The target is a bacterial glutaredoxin, a member of a family of small proteins that work with glutathione.

Target sequence: MSTTHEKIDQIVKGHPVVLFMKGTAQFPMCGFSGRAIQILKACGVDKPHTVNVLEDDEIRQGIKDYANWPTIPQLYVKGEFIGGSDIMMEMYQSGELQPLLAA

Starting binder, a 93-residue miniprotein: ELFKKPKPFKDKEDIEFLREMAEKKKLSDEEYEKVFKIFNKMGGIPVEVLREVYRNQGKLNFFDEDDEEEIEYYKKEYGFSDEVIEIIKKFQQ

The site on the target includes a loop carrying Phe27 to Cys30, a helix carrying Gly31, Phe32 and Arg35, and a loop around Thr71. It also takes in the target's basic Lys22, Arg60 and Lys64 and a helical stretch from Asp86 to Gln93.

All structures and binding outcomes here are computer predictions, not measurements. Each candidate makes one mutation in the working design, meaning the best binder so far. Residues below belong to the binder unless marked as the target's.

## Candidate 1

Q: What does E48M, in helix 3, do?

A: It is expected to hurt badly. Neither Glu48 nor Met48 holds a steady contact with the target, so the cause is unclear. Elsewhere, contacts rearrange: Phe3 and Gly44 let go of target Arg35, while Ile45 trades target Phe32 for that arginine.

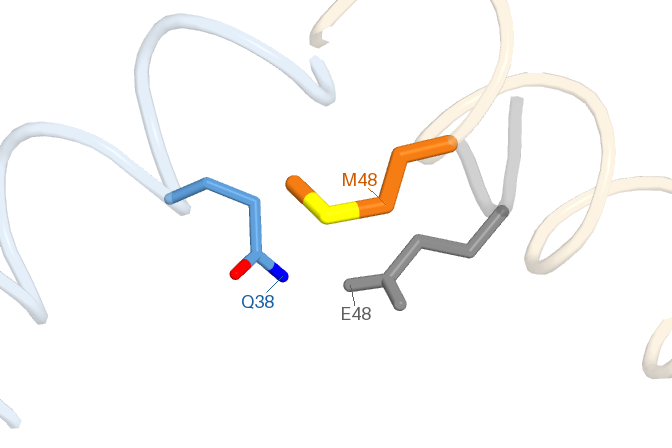
E48M beside target Gln38, with the old side chain gray, the new one orange and the target blue. Each close-up shows one of several predicted models, with close polar atoms joined by dashes; the discussion ignores those that don't recur across predictions.

## Candidate 2

Q: How does E69P, in helix 4, fare?

A: The prediction is that it hurts greatly. Both residues only graze target Pro70. Proline lacks a backbone hydrogen-bond donor, so it may disturb a helix that carries several interface residues.

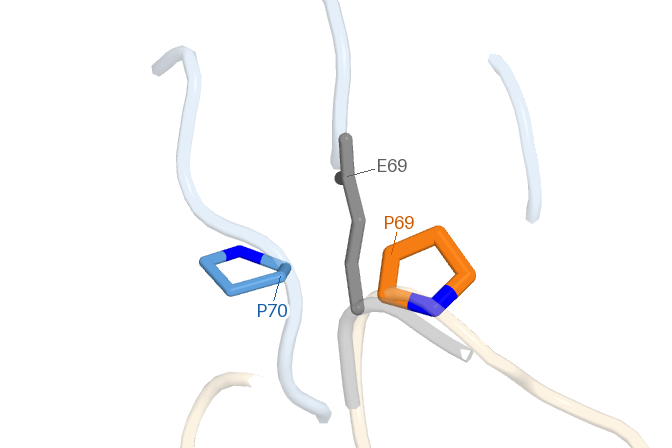
E69P beside target Pro70.

## Candidate 3

Q: What follows from Y74F, in helix 4?

A: This is expected to hurt. Tyr74 rests against target Phe32 and Thr71, whereas Phe74 keeps only the first. The hydroxyl seems to give the ring useful reach toward the polar threonine.

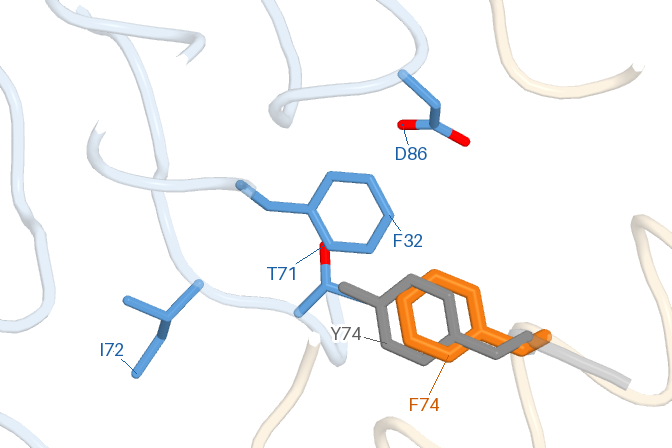
Y74F among target Phe32, Thr71, Ile72 and Asp86.

## Candidate 4

Q: What about V49L, in helix 3?

A: It should hurt considerably. Val49 fits against target Gly31, Gly34 and Gln38, but Leu49 meets target Phe32 instead, in a shifted pose where Gly44 and Pro46 lose target Arg35. The target's glycines allow a close approach that probably leaves no room for a longer side chain.

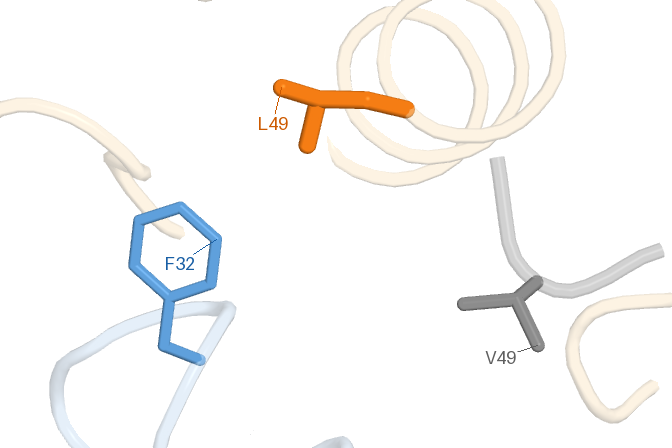
V49L near target Phe32, with the old binder overlaid on the new pose.

## Candidate 5

Q: What does the loop mutation F62V do?

A: It is predicted to hurt. Val62 still touches target Phe32 and adds backbone hydrogen bonds to target Gly31 and Phe32, while Asn56 loses target Phe27. The new bonds apparently cannot make up for giving up contact between two aromatic rings.

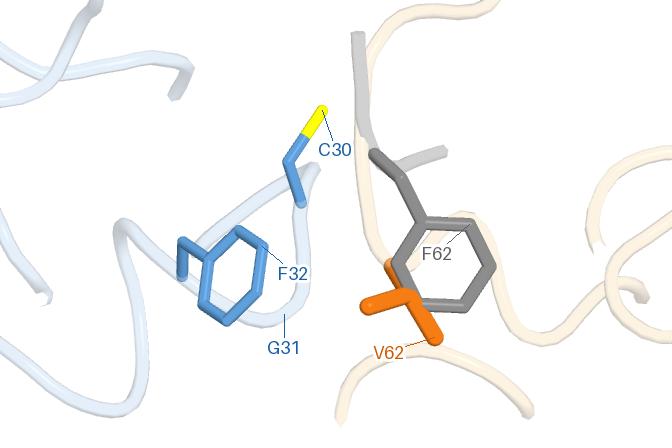
F62V with target Cys30, Gly31 and Phe32.

## Candidate 6

Q: And F63D, next along the loop?

A: This one is expected to hurt severely. Phe63 only brushes target Lys22, yet with Asp63 the binder cannot be placed reliably on the target. That light contact explains little, though the ring may support the loop's shape.

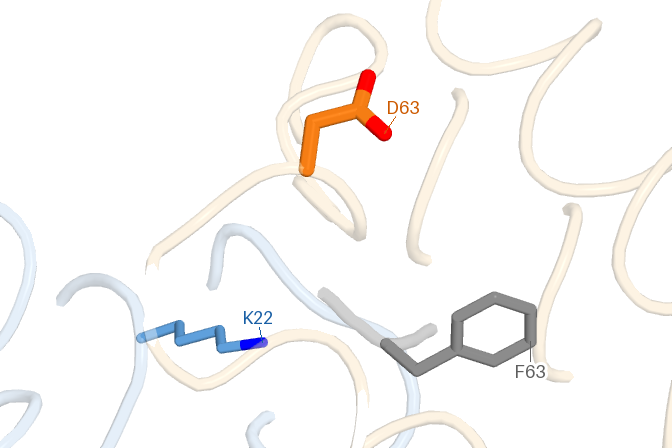
F63D near target Lys22, with the variant overlaid on the earlier pose.

## Candidate 7

Q: How does P46I, in the loop before helix 3, turn out?

A: In the prediction, it hurts a great deal. Pro46 lies against target Arg35, but Ile46 finds no lasting partner. The pose moves, and Phe3 loses target Arg35, Gln38 and Ile39. Proline's rigid ring may hold this loop in position.

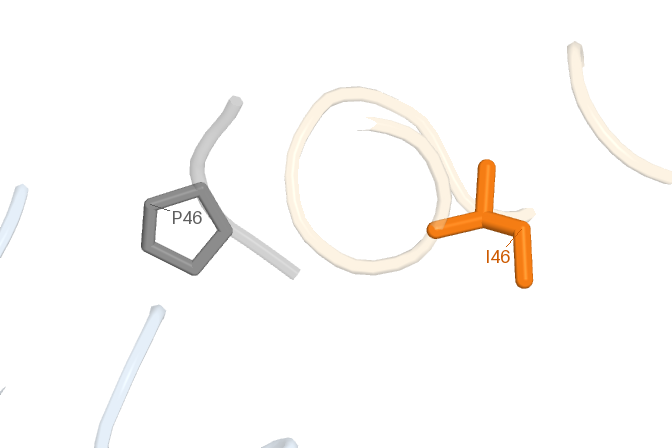
P46I, with the old binder overlaid on the new pose.

## Candidate 8

Q: What comes of Q57I, in helix 3?

A: It is expected to help, and it joins the working design. Gln57 both touches target Met29 and hydrogen-bonds to its backbone, while Ile57 keeps just the packing. A nonpolar neighbor plausibly suits the methionine well enough to outweigh the lost bond.

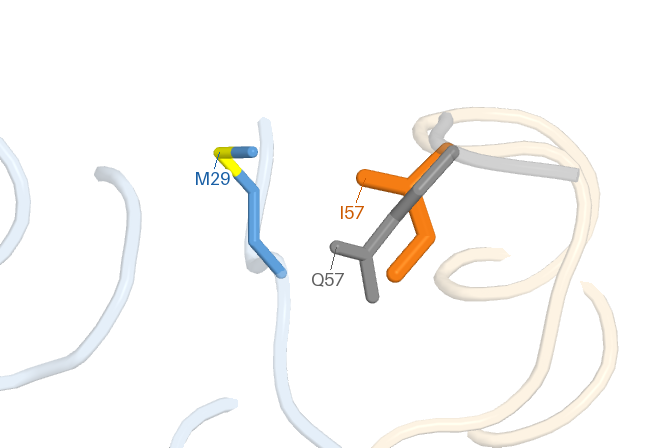
Q57I beside target Met29.

## Candidate 9

Q: What does the charge reversal E77K do in helix 4?

A: The reversal is predicted to hurt. Glu77 has no steady contact, and Lys77 forms salt bridges with target Asp86 and Glu90. However, Phe3 loses target Arg35, Met89 and Tyr92, which may cost more than the bridges and other new contacts return.

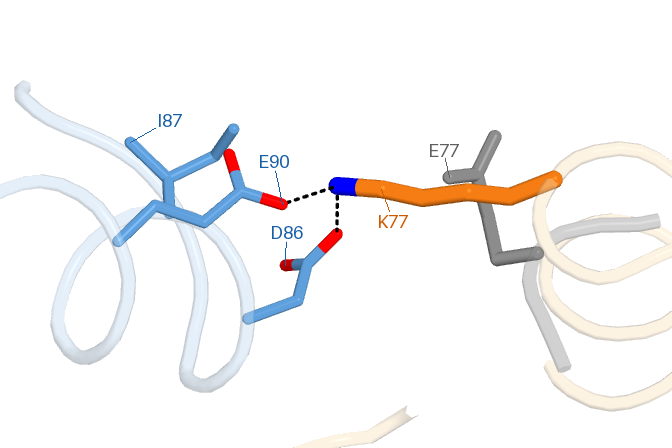
E77K with target Asp86, Ile87 and Glu90.

## Candidate 10

Q: How does V53M, in helix 3, compare?

A: It should hurt. Met53 meets target Met29 and Cys30 just as valine does, but its length seems to unsettle the surrounding fit. Although Phe39 and Met42 gain contacts, Val49 loses target Gly31, and Phe3 and Gly43 lose target Arg35.

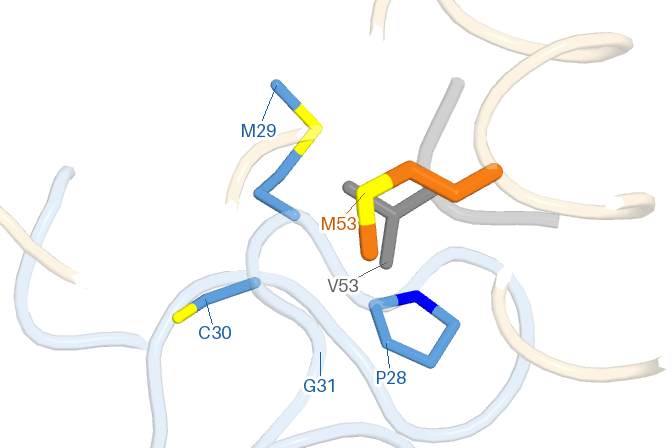
V53M with target Pro28, Met29, Cys30 and Gly31.

## Candidate 11

Q: What happens with G43M, in helix 2?

A: The mutation is expected to help, and the working design now carries Q57I+G43M. Met43 keeps glycine's backbone hydrogen bond to target Arg35 and adds packing against target Phe32. Covering more of that ring probably outweighs the loss of Tyr78's hydrogen bond to target Arg35.

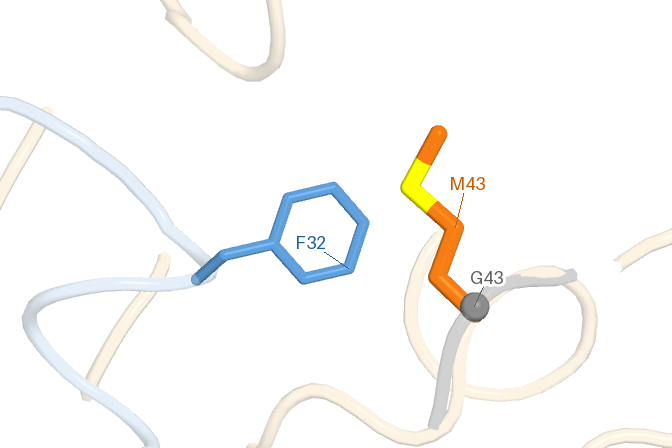
G43M beside target Phe32.

## Candidate 12

Q: What does P6A do in the N-terminal loop?

A: It is predicted to hurt sharply. Pro6 makes glancing contact with target Met89, and Ala6 has no steady contact. So small a loss hardly explains the result, but proline may stiffen the segment carrying Phe3.

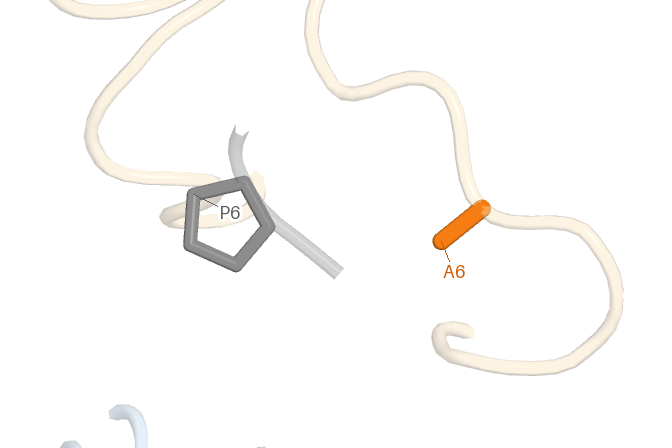
P6A, with the old binder overlaid on the new pose.

## Candidate 13

Q: Where does Y78N, in helix 4, lead?

A: Expect it to hurt greatly. Tyr78 presses against target Phe32 and Asp86 and hydrogen-bonds to the aspartate. Asn78, presumably too short, does none of this. Gly44 and Pro46 also lose target Arg35, and Asn61 loses target Cys30.

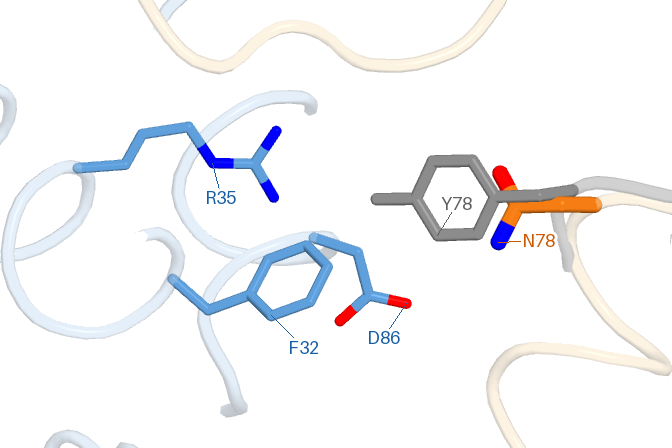
Y78N with target Phe32, Arg35 and Asp86.

## Candidate 14

Q: What about E1Q, at the start of the chain?

A: Little change is expected, so the working design stays as it is. Glu1 skims target Gln93, and Gln1 has no stable partner. Tyr78 regains its hydrogen bond to target Arg35, without evident benefit.

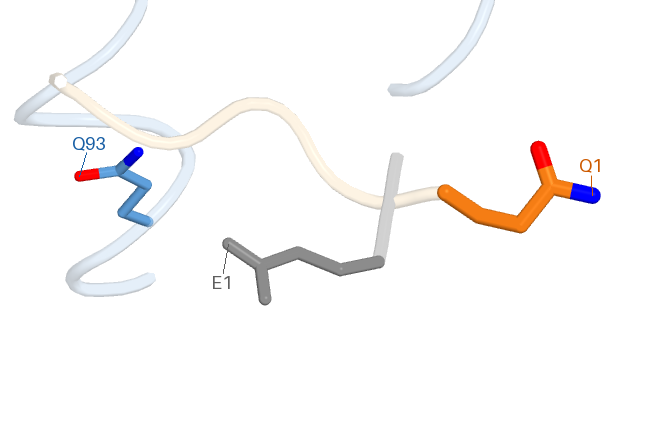
E1Q near target Gln93.

## Candidate 15

Q: How does the neighboring L2V fare?

A: It is predicted to be about neutral and is not kept. Leu2 only grazes target Ala42 and Tyr92, and Val2 makes no steady contact, so there seems little to lose.

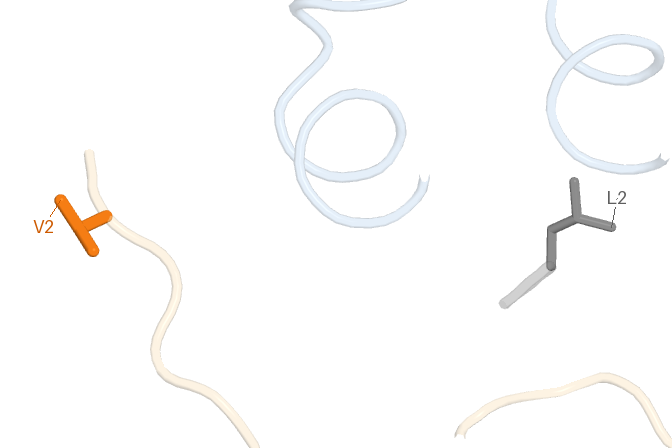
L2V, with the old binder overlaid on the new pose.

## Candidate 16

Q: What does E77R do in helix 4?

A: It is expected to hurt badly. In this working design, Glu77 touches target Asp86 and lies near target Glu90, despite their like charges. Arg77 forms salt bridges with both, but Gly44, Ile45 and Asn61 lose target Arg35, Gly31 and Cys30, respectively. As with lysine, pairing the charges appears to compromise the fit elsewhere.

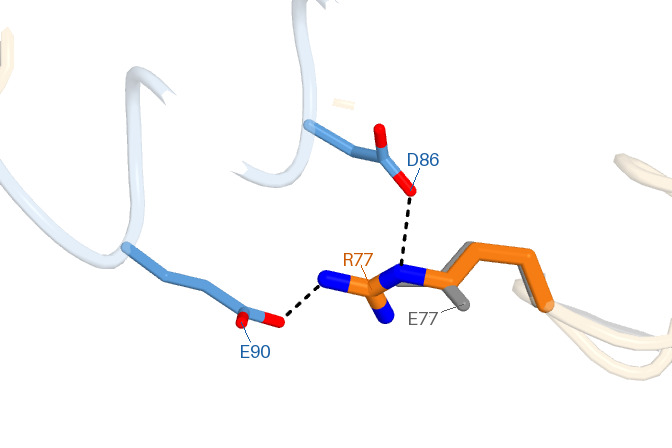
E77R with target Asp86 and Glu90.

## Candidate 17

Q: What results from I45F, in the loop before helix 3?

A: It should hurt substantially. Phe45 keeps isoleucine's contacts with target Gly31 and Phe32 and also reaches target Arg35. Yet Met43 loses target Phe32, Gly44 loses target Arg35 and Asn61 loses target Cys30, suggesting that the ring crowds its neighbors.

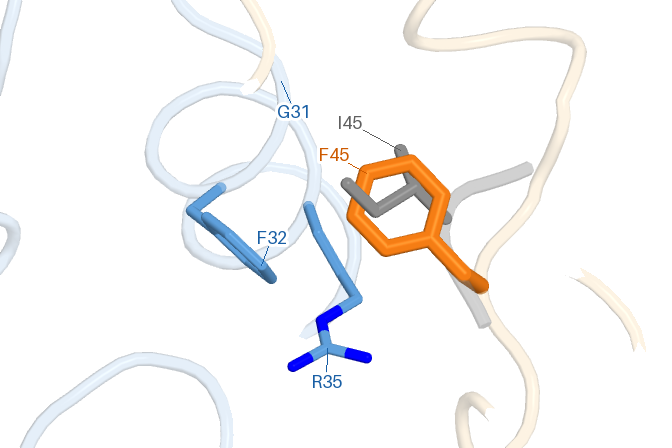
I45F with target Gly31, Phe32 and Arg35.

## Candidate 18

Q: What does L2I do near the N-terminus?

A: Predicted binding is essentially unchanged, and Leu2 stays. Its faint contacts with target Ala42 and Tyr92 disappear with isoleucine, again suggesting that they matter little.

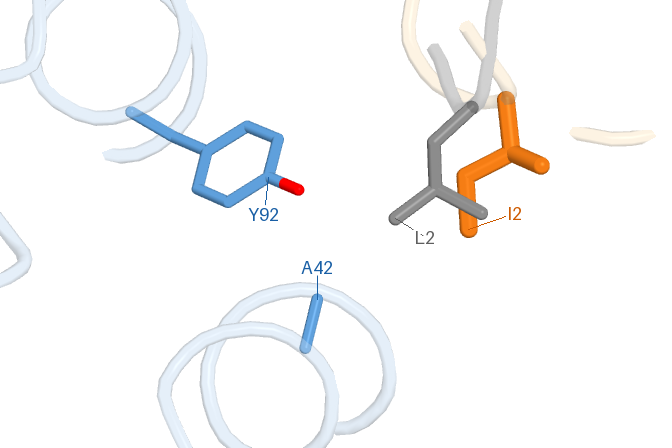
L2I near target Ala42 and Tyr92.

## Candidate 19

Q: How does Y74G, in helix 4, turn out?

A: Removing the side chain is expected to hurt. Gly74 reaches neither target Phe32 nor target Thr71, and Tyr78 stops packing against target Asp86. Phe63 gains contact with target Phe32, which may soften the loss.

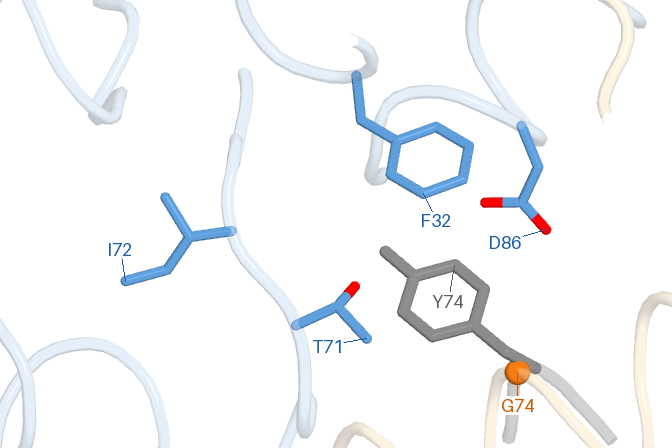
Y74G among target Phe32, Thr71, Ile72 and Asp86.

## The resulting design

The best design overall carries G43M+Q57I and is predicted to bind far better than the starting binder.

Final sequence: ELFKKPKPFKDKEDIEFLREMAEKKKLSDEEYEKVFKIFNKMMGIPVEVLREVYRNIGKLNFFDEDDEEEIEYYKKEYGFSDEVIEIIKKFQQ

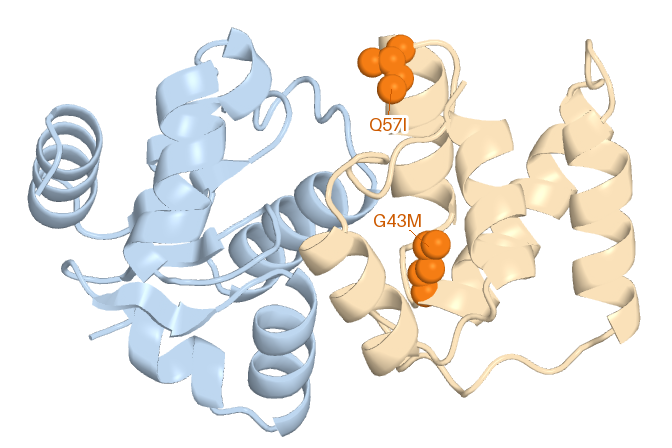
The final complex, with the target pale blue, the binder pale orange and the side chains changed by G43M+Q57I as orange spheres.

## What the target wants

The predictions favor nonpolar cover around target Phe32, supplied by Met43, Ile45, Phe62, Tyr74 and Tyr78, with both tyrosines also reaching polar neighbors. They favor compact, branched side chains at Val49, Val53 and Ile57, along the target's surface from Met29 to Gln38. Target Arg35 is held by the backbones of Met43 and Gly44 and by the rings of Pro46 and Phe3.

Other modelled contacts are untested by mutation. Asn56 and Asn61 hydrogen-bond to the target's backbone, Tyr73 lies against the loop around target Thr71, and Asp64, Asp67 and Glu70 pair with the target's basic residues.

The predictions argue against extra bulk at binder positions 45, 49 and 53, and against trimming the aromatic side chains at 62, 63, 74 and 78. They also disfavor replacing Pro6, Pro46 or Glu48, putting proline at 69, and placing a positive charge at 77, even though it makes salt bridges. Positions 1 and 2 tolerate conservative changes. Overall, they favor adding nonpolar surface where it leaves the existing fit largely intact.